The target is the sulfur transfer complex subunit TusB from Pasteurellaceae.

Target sequence: MLYTFSQAVYDKNELNRYFQYMNEDDAVVLWQDGVLLAIKETDLLAESKAPIYVLDTDVQARGLVDLINDNWLISSDDLTELTNEVTPQFAL

Starting nanobody, numbered sequentially along the chain: QVQLVESGGGLVQAGGSLRLSCAASGFIESFIAMYWYRQAPGKEREWVAAISKHGSSSEYADSVKGRFTISRDNAKNTVYLQMNSLKPEDTAVYYCYVLSRSSYWGQGTQVTVSA

The two are predicted to dock like this:
Amino acid sequence: MLYTFSQAVYDKNELNRYFQYMNEDDAVVLWQDGVLLAIKETDLLAESKAPIYVLDTDVQARGLVDLINDNWLISSDDLTELTNEVTPQFAL
Amino acid sequence: QVQLVESGGGLVQAGGSLRLSCAASGFIESFIAMYWYRQAPGKEREWVAAISKHGSSSEYADSVKGRFTISRDNAKNTVYLQMNSLKPEDTAVYYCYVLSRSSYWGQGTQVTVSA
């Protein structure tokens, strides 16, 4: 399952439950305001069983490049490939 | 490996100030950011502030904006958290944190704010 996070703030209990249910076959995308989770929830994301992907253009547009782990950044082309490979999508 | 050591915690009255330090050693020059977290008794650990590798950018949790300032001195490999206008709600163990290839946590420093 592809979990896509578009918001800067989520209920912490719900967020913890999503990451608890995820496995190595799932994936996480942070985009739009969701890129702020890569700063606010860095510890949770670092322990995720699912790979973490953060859209580079949304990070750049918000001036956050220097605050976010480079290893998580993906391009728009990478995002397109990811949405084709990991299904279904759960938009949050 | 990276080692992180926090200091500067203590007991302070509401409205007071404290300055926390996080001295880092090991392979740190590759880090893009450093973070402060805190954990109050019986609560989840929460993010407080972040600072970029060069100190040019910083972000804060809404609960501390305008009261806390994060800074760094790269010559000393040290990150600071200046905490002003302290409230009882700020009572917690404060941890510094770095994500490189792995997560690295300090041991934490206790901050207690009395009414």

Every structure and outcome here was computed, and nothing was measured experimentally.

The first design combined A33P in CDR1 with S52N in CDR2 and gave a predicted loss against the starting nanobody. Ala33 had packed on the target's Leu67, whereas proline only grazed Leu67 and Asp66. Asn52 kept serine's contact with Asp66, but the binder's Ser57 lost its packing on Leu67. Poorer coverage of that leucine may explain the loss, though neither substitution can be blamed individually.

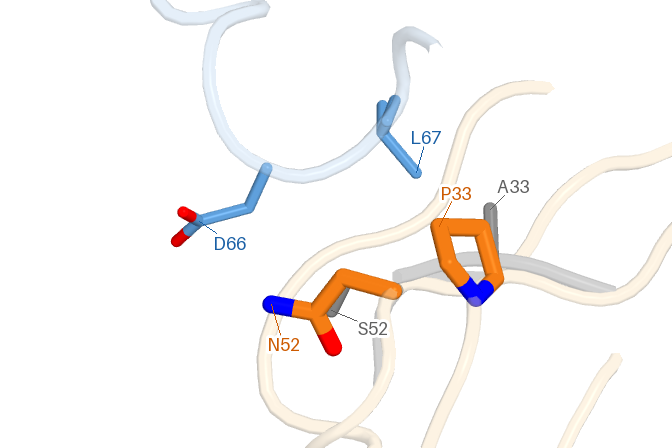
S52N and A33P beside the target's Asp66 and Leu67, with old side chains in gray, new ones in orange and target residues in blue. Dashes in these pictures mark polar contacts in a single prediction; only those that persist from model to model count as bonds in the text.

S57T, in CDR2, left the prediction essentially unchanged. Threonine packed on the target's Leu67 just as serine had, so its extra methyl group seemed to fit without adding much. The starting nanobody remained the current lead.

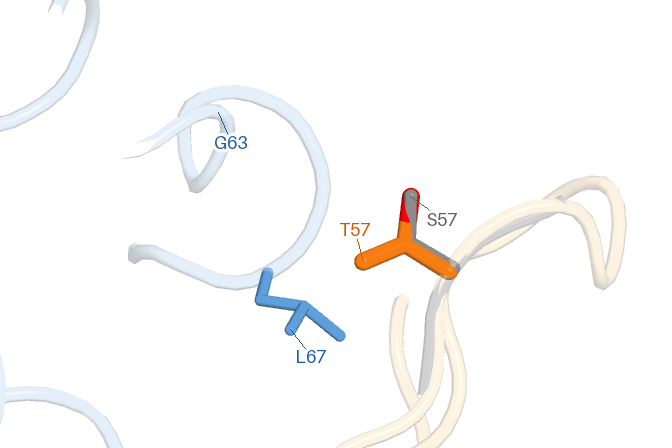
S57T with the target's Gly63 and Leu67.

Y97R and L99Y, both in CDR3, together caused a large predicted loss. Tyr97 had rested on the target's helical Thr42 and Asp43, while Leu99 reached Thr42, Ala46, Asn69 and Trp72. The variant could not be placed reliably on the target. A flexible charged chain and a bulkier ring may have disrupted this patch, but their effects could not be separated.

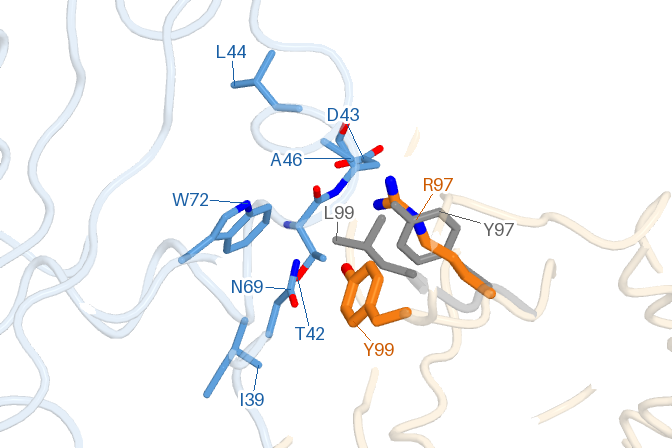
L99Y and Y97R laid onto the earlier design's pose, with target residues including Thr42, Asp43, Ala46 and Trp72.

With S57Y, the result was a predicted loss. Tyrosine still packed on the target's Leu67, so the contacts alone did not explain it. Since threonine had been tolerated, this position may favor a compact side chain.

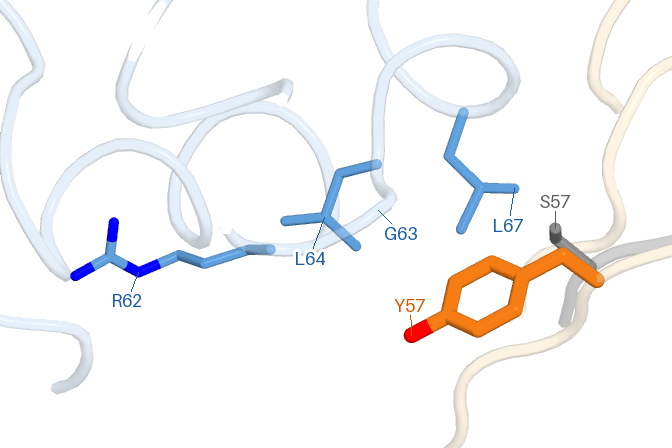
S57Y beside the target's Arg62, Gly63, Leu64 and Leu67.

I32N in CDR1 made no appreciable difference to the prediction and was not kept. Ile32 had packed on Asn69 in a target loop, and asparagine found no consistent partner. That contact was apparently dispensable.

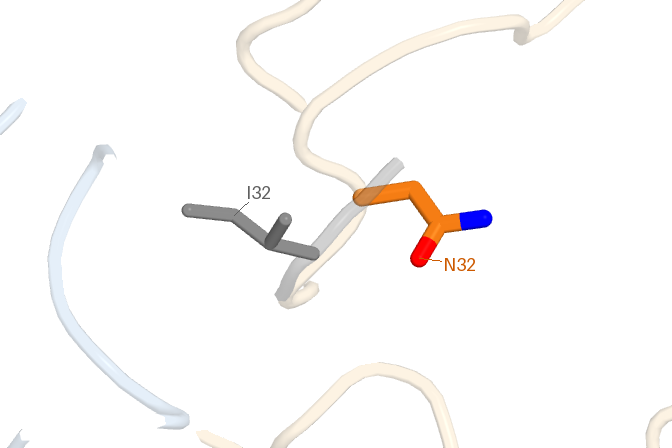
I32N with the old binder laid onto the new pose and no target residue close enough to be drawn.

Y97N produced a large predicted loss. Tyrosine's packing on the target's Thr42 and Asp43 gave way to a complex with no dependable orientation. Asparagine can form hydrogen bonds, but it is much shorter and probably could not cover the surface the ring had.

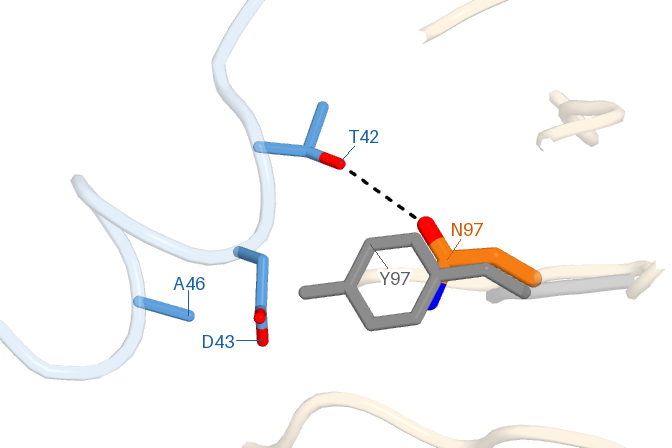
Y97N with the target's Thr42, Asp43 and Ala46.

S52I also came out as a large predicted loss. Ser52 had sat against the target's Asp66, and with isoleucine the binding arrangement became uncertain. A branched hydrocarbon may be both too bulky and too nonpolar beside that carboxylate.

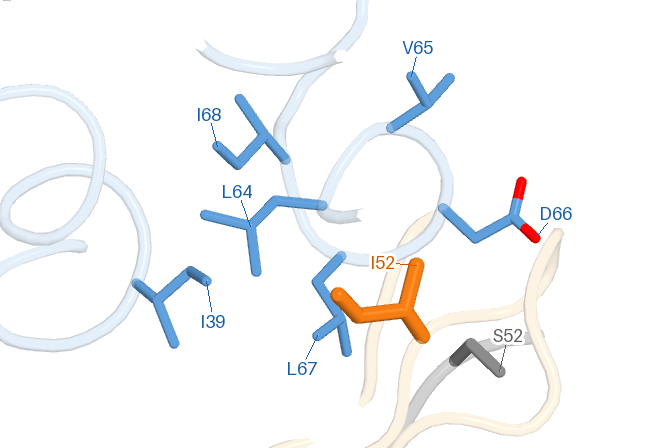
S52I laid onto the earlier design's pose, near the target's Ile39 and Leu64 through Ile68.

The next design, Y97W, brought a large predicted loss. No convincing complex replaced the one in which tyrosine lay on the target's Thr42 and Asp43. Aromatic character was evidently not enough, perhaps because the indole is wider and lacks tyrosine's terminal hydroxyl.

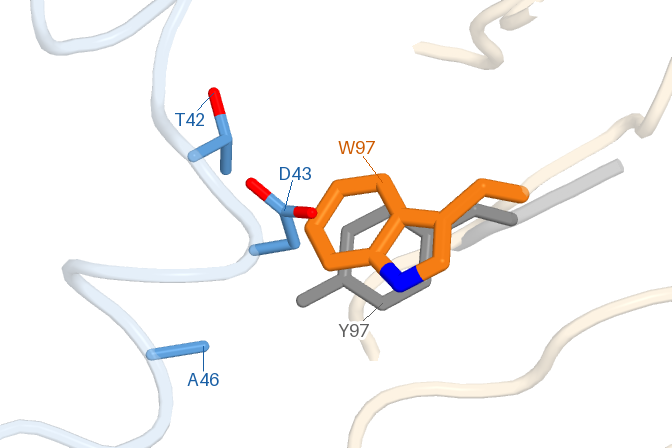
Y97W near the target's Thr42, Asp43 and Ala46.

Pairing A50W with S57F in CDR2 led to a large predicted loss. Ala50 had only brushed the target's Ile39 and Leu67, and Ser57 had packed on Leu67. With both rings present, the binder's position was unresolved. Crowding around Leu67 would fit the S57Y result, although either substitution could have been responsible.

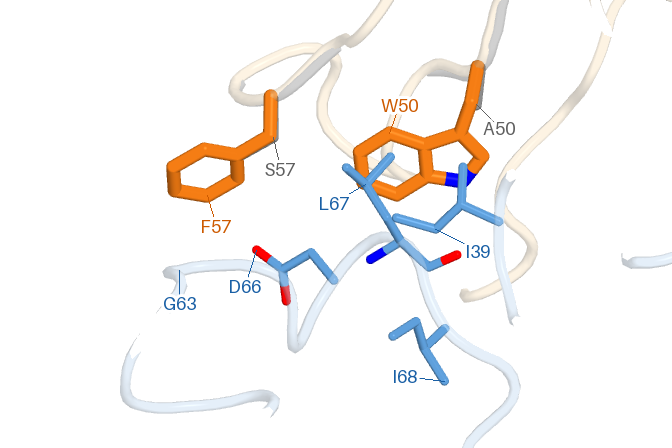
S57F and A50W laid onto the earlier design's pose, with target residues including Ile39, Asp66 and Leu67.

For I51S in CDR2 together with Y97S, the outcome was a large predicted loss, with no trustworthy placement. Ile51 had made only glancing contact with the target's Leu67, while Tyr97 had covered Thr42 and Asp43. Removing the tyrosine ring could have been sufficient, given the earlier single substitutions there. However, position 51 usually helps pack a nanobody's own fold, so serine may have done harm there too.

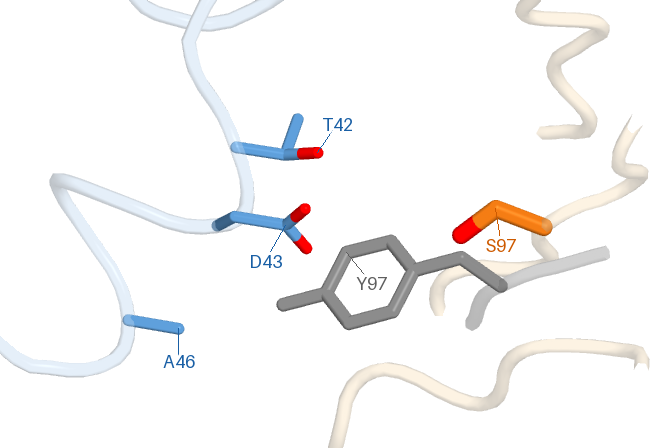
Y97S beside the target's Thr42, Asp43 and Ala46.

Y97K gave a large predicted loss. Lysine might look like a natural partner for the target's Asp43, but the variant had no well-defined binding mode. A positive charge apparently could not replace tyrosine's broad contact with Thr42 and Asp43.

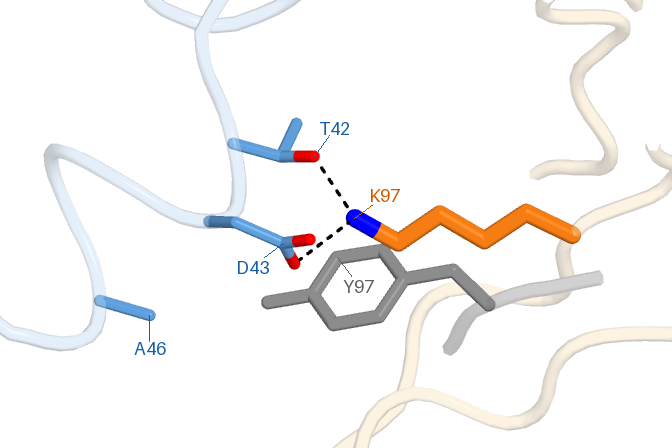
Y97K with the target's Thr42, Asp43 and Ala46.

A33V delivered a predicted gain and became the current lead. Like alanine, valine packed on the target's Leu67, and its two extra methyl groups probably made a fuller hydrophobic contact. Proline, though similar in size, bends back onto the backbone and had scarcely reached that leucine in the first design. The gain came even though the binder's Tyr35 lost both its packing on Ile39 and its hydrogen bond to the Leu67 backbone.

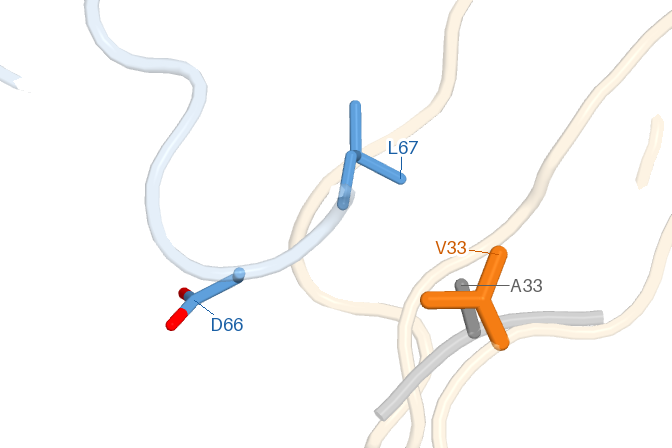
A33V next to the target's Asp66 and Leu67.

I32N, now made on top of A33V, yielded a predicted gain and was carried forward. Ile32 had only skimmed the target's Asp66 in the current lead, and Asn32 again made no lasting contact. The neighboring Phe31 picked up packing on the target's Ile68 and Asn69, while the binder's Tyr37 lost a hydrogen bond to the Thr42 backbone. Because the same substitution had been neutral earlier, the benefit was probably indirect, perhaps a CDR1 adjustment that depended on Val33.

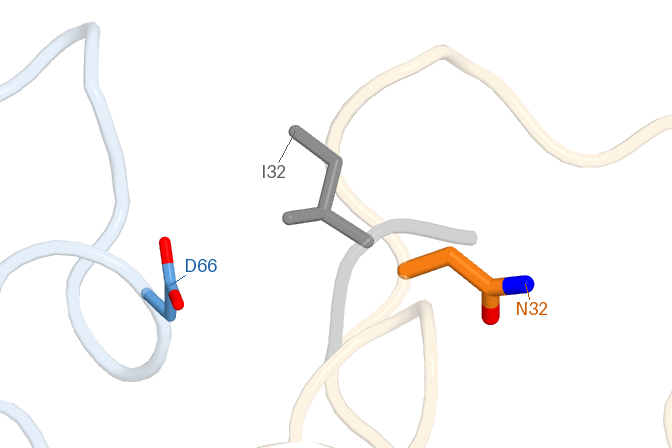
I32N near the target's Asp66.

Y97D resulted in a large predicted loss against this new lead. Packing on the target's Thr42 and Asp43 was replaced by an ill-defined complex. Aspartate lacks the ring that the other replacements also seemed unable to mimic, and repulsion from Asp43 may have added to the problem.

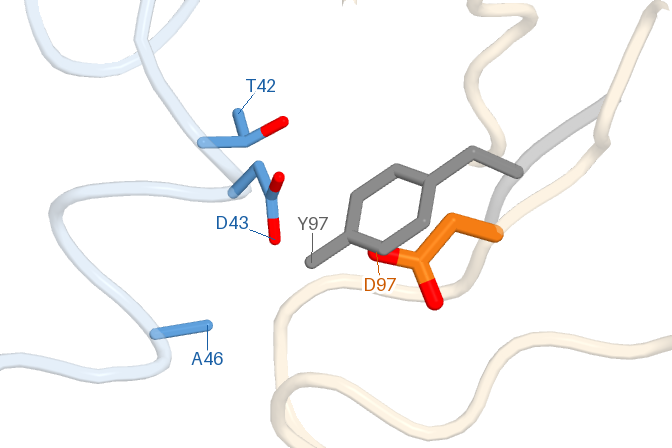
Y97D beside the target's Thr42, Asp43 and Ala46.

Y97L likewise meant a large predicted loss. Leucine still packed on the target's Thr42 but no longer on Asp43. Elsewhere in the binder, Phe31 let go of Ile68 and Asn69 and Tyr35 lost a hydrogen bond to Thr42, although Tyr37 regained its bond to the Thr42 backbone. Hydrophobicity alone seemed insufficient without tyrosine's shape and reach.

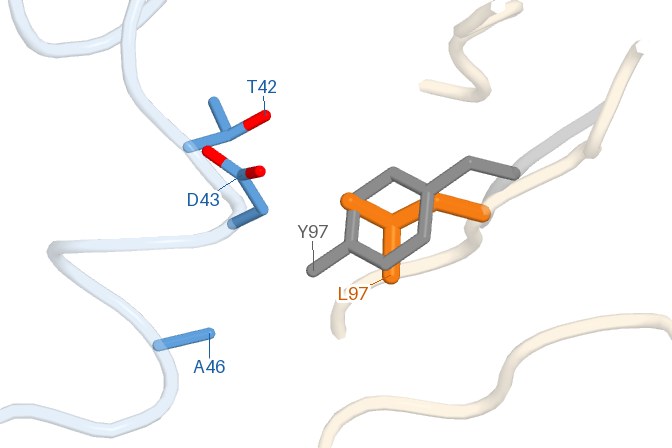
Y97L with the target's Thr42, Asp43 and Ala46.

Combining F31I in CDR1 with S57T gave a predicted gain, making this design the current lead. Phe31 had packed on the target's Leu67, Ile68 and Asn69, yet Ile31 had no persistent contact. Thr57 kept serine's packing on Leu67. The binder's Tyr37 recovered its hydrogen bond to the Thr42 backbone, while Tyr35 lost its bond to Thr42. These contacts did not clearly account for the gain. S57T had been neutral alone, but in a different background, so the credit could not be assigned to either substitution.

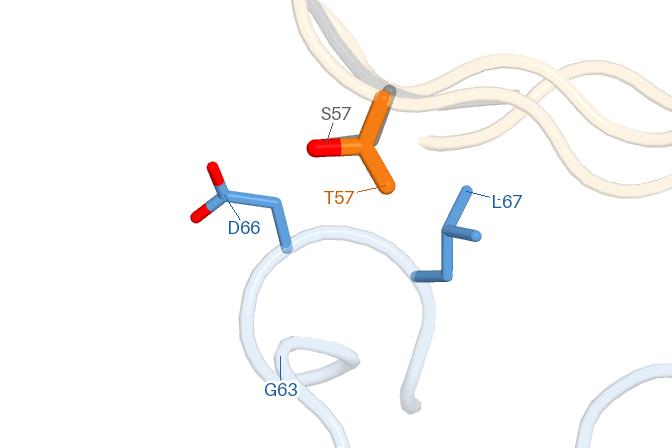
S57T near the target's Gly63, Asp66 and Leu67.

G55S with S56P, both in CDR2, left the prediction about level, and the current lead stayed. Gly55 had no regular target contact, whereas serine hydrogen-bonded to the target's Asp66. Pro56 gave up serine's faint contact with that aspartate, and the binder's Tyr35 regained its bond to Thr42. The added bonds may have been worth little in competition with water, or been offset by a stiffer loop.

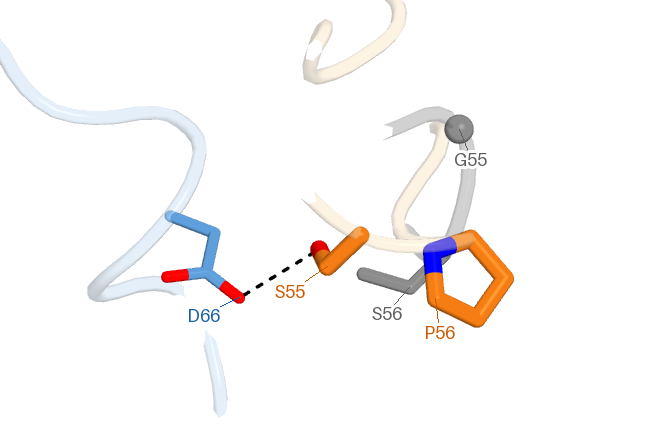
G55S and S56P near the target's Asp66, with the old binder laid onto the new pose.

The best design overall carried F31I, I32N, A33V and S57T. It showed a large predicted gain over the starting nanobody, with a confidently modelled interface.

Its sequence: QVQLVESGGGLVQAGGSLRLSCAASGFIESINVMYWYRQAPGKEREWVAAISKHGSTSEYADSVKGRFTISRDNAKNTVYLQMNSLKPEDTAVYYCYVLSRSSYWGQGTQVTVSA

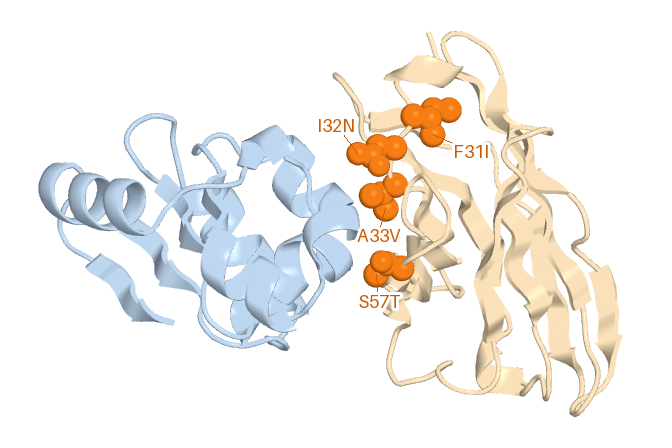
The whole final complex, with the target in pale blue, the binder in pale orange and side chains that differ from the start as orange spheres.

The predictions favored a binder that covered two neighboring patches of TusB. At the target's Thr42 and Asp43, they favored tyrosine at binder position 97, where every design with a replacement suffered a large predicted loss. Around it, Tyr35 packed on Thr42, and Leu99 covered Thr42, Ala46 and Trp72. The framework contributed too: Tyr37 hydrogen-bonded to Asp43 and the backbone of both residues, Arg45 formed a salt bridge with Asp43, Trp105 packed on it, and Trp47 lay on Ile39 and Lys40. Those framework residues and Tyr35 were never varied, so their importance rested on modelled contacts alone.

At the target's Leu64, Asp66 and Leu67, the predictions mostly favored compact side chains: valine at binder position 33, serine at 52, and serine or threonine at 57, with the untested Glu59 lying across both leucines. Positions 31 and 32 did not need steady target contact. The choices to avoid were replacing Tyr97, putting isoleucine at 52 or an aromatic ring at 57, and, less certainly because they were only tried in pairs, A33P, A50W, I51S, S52N and L99Y.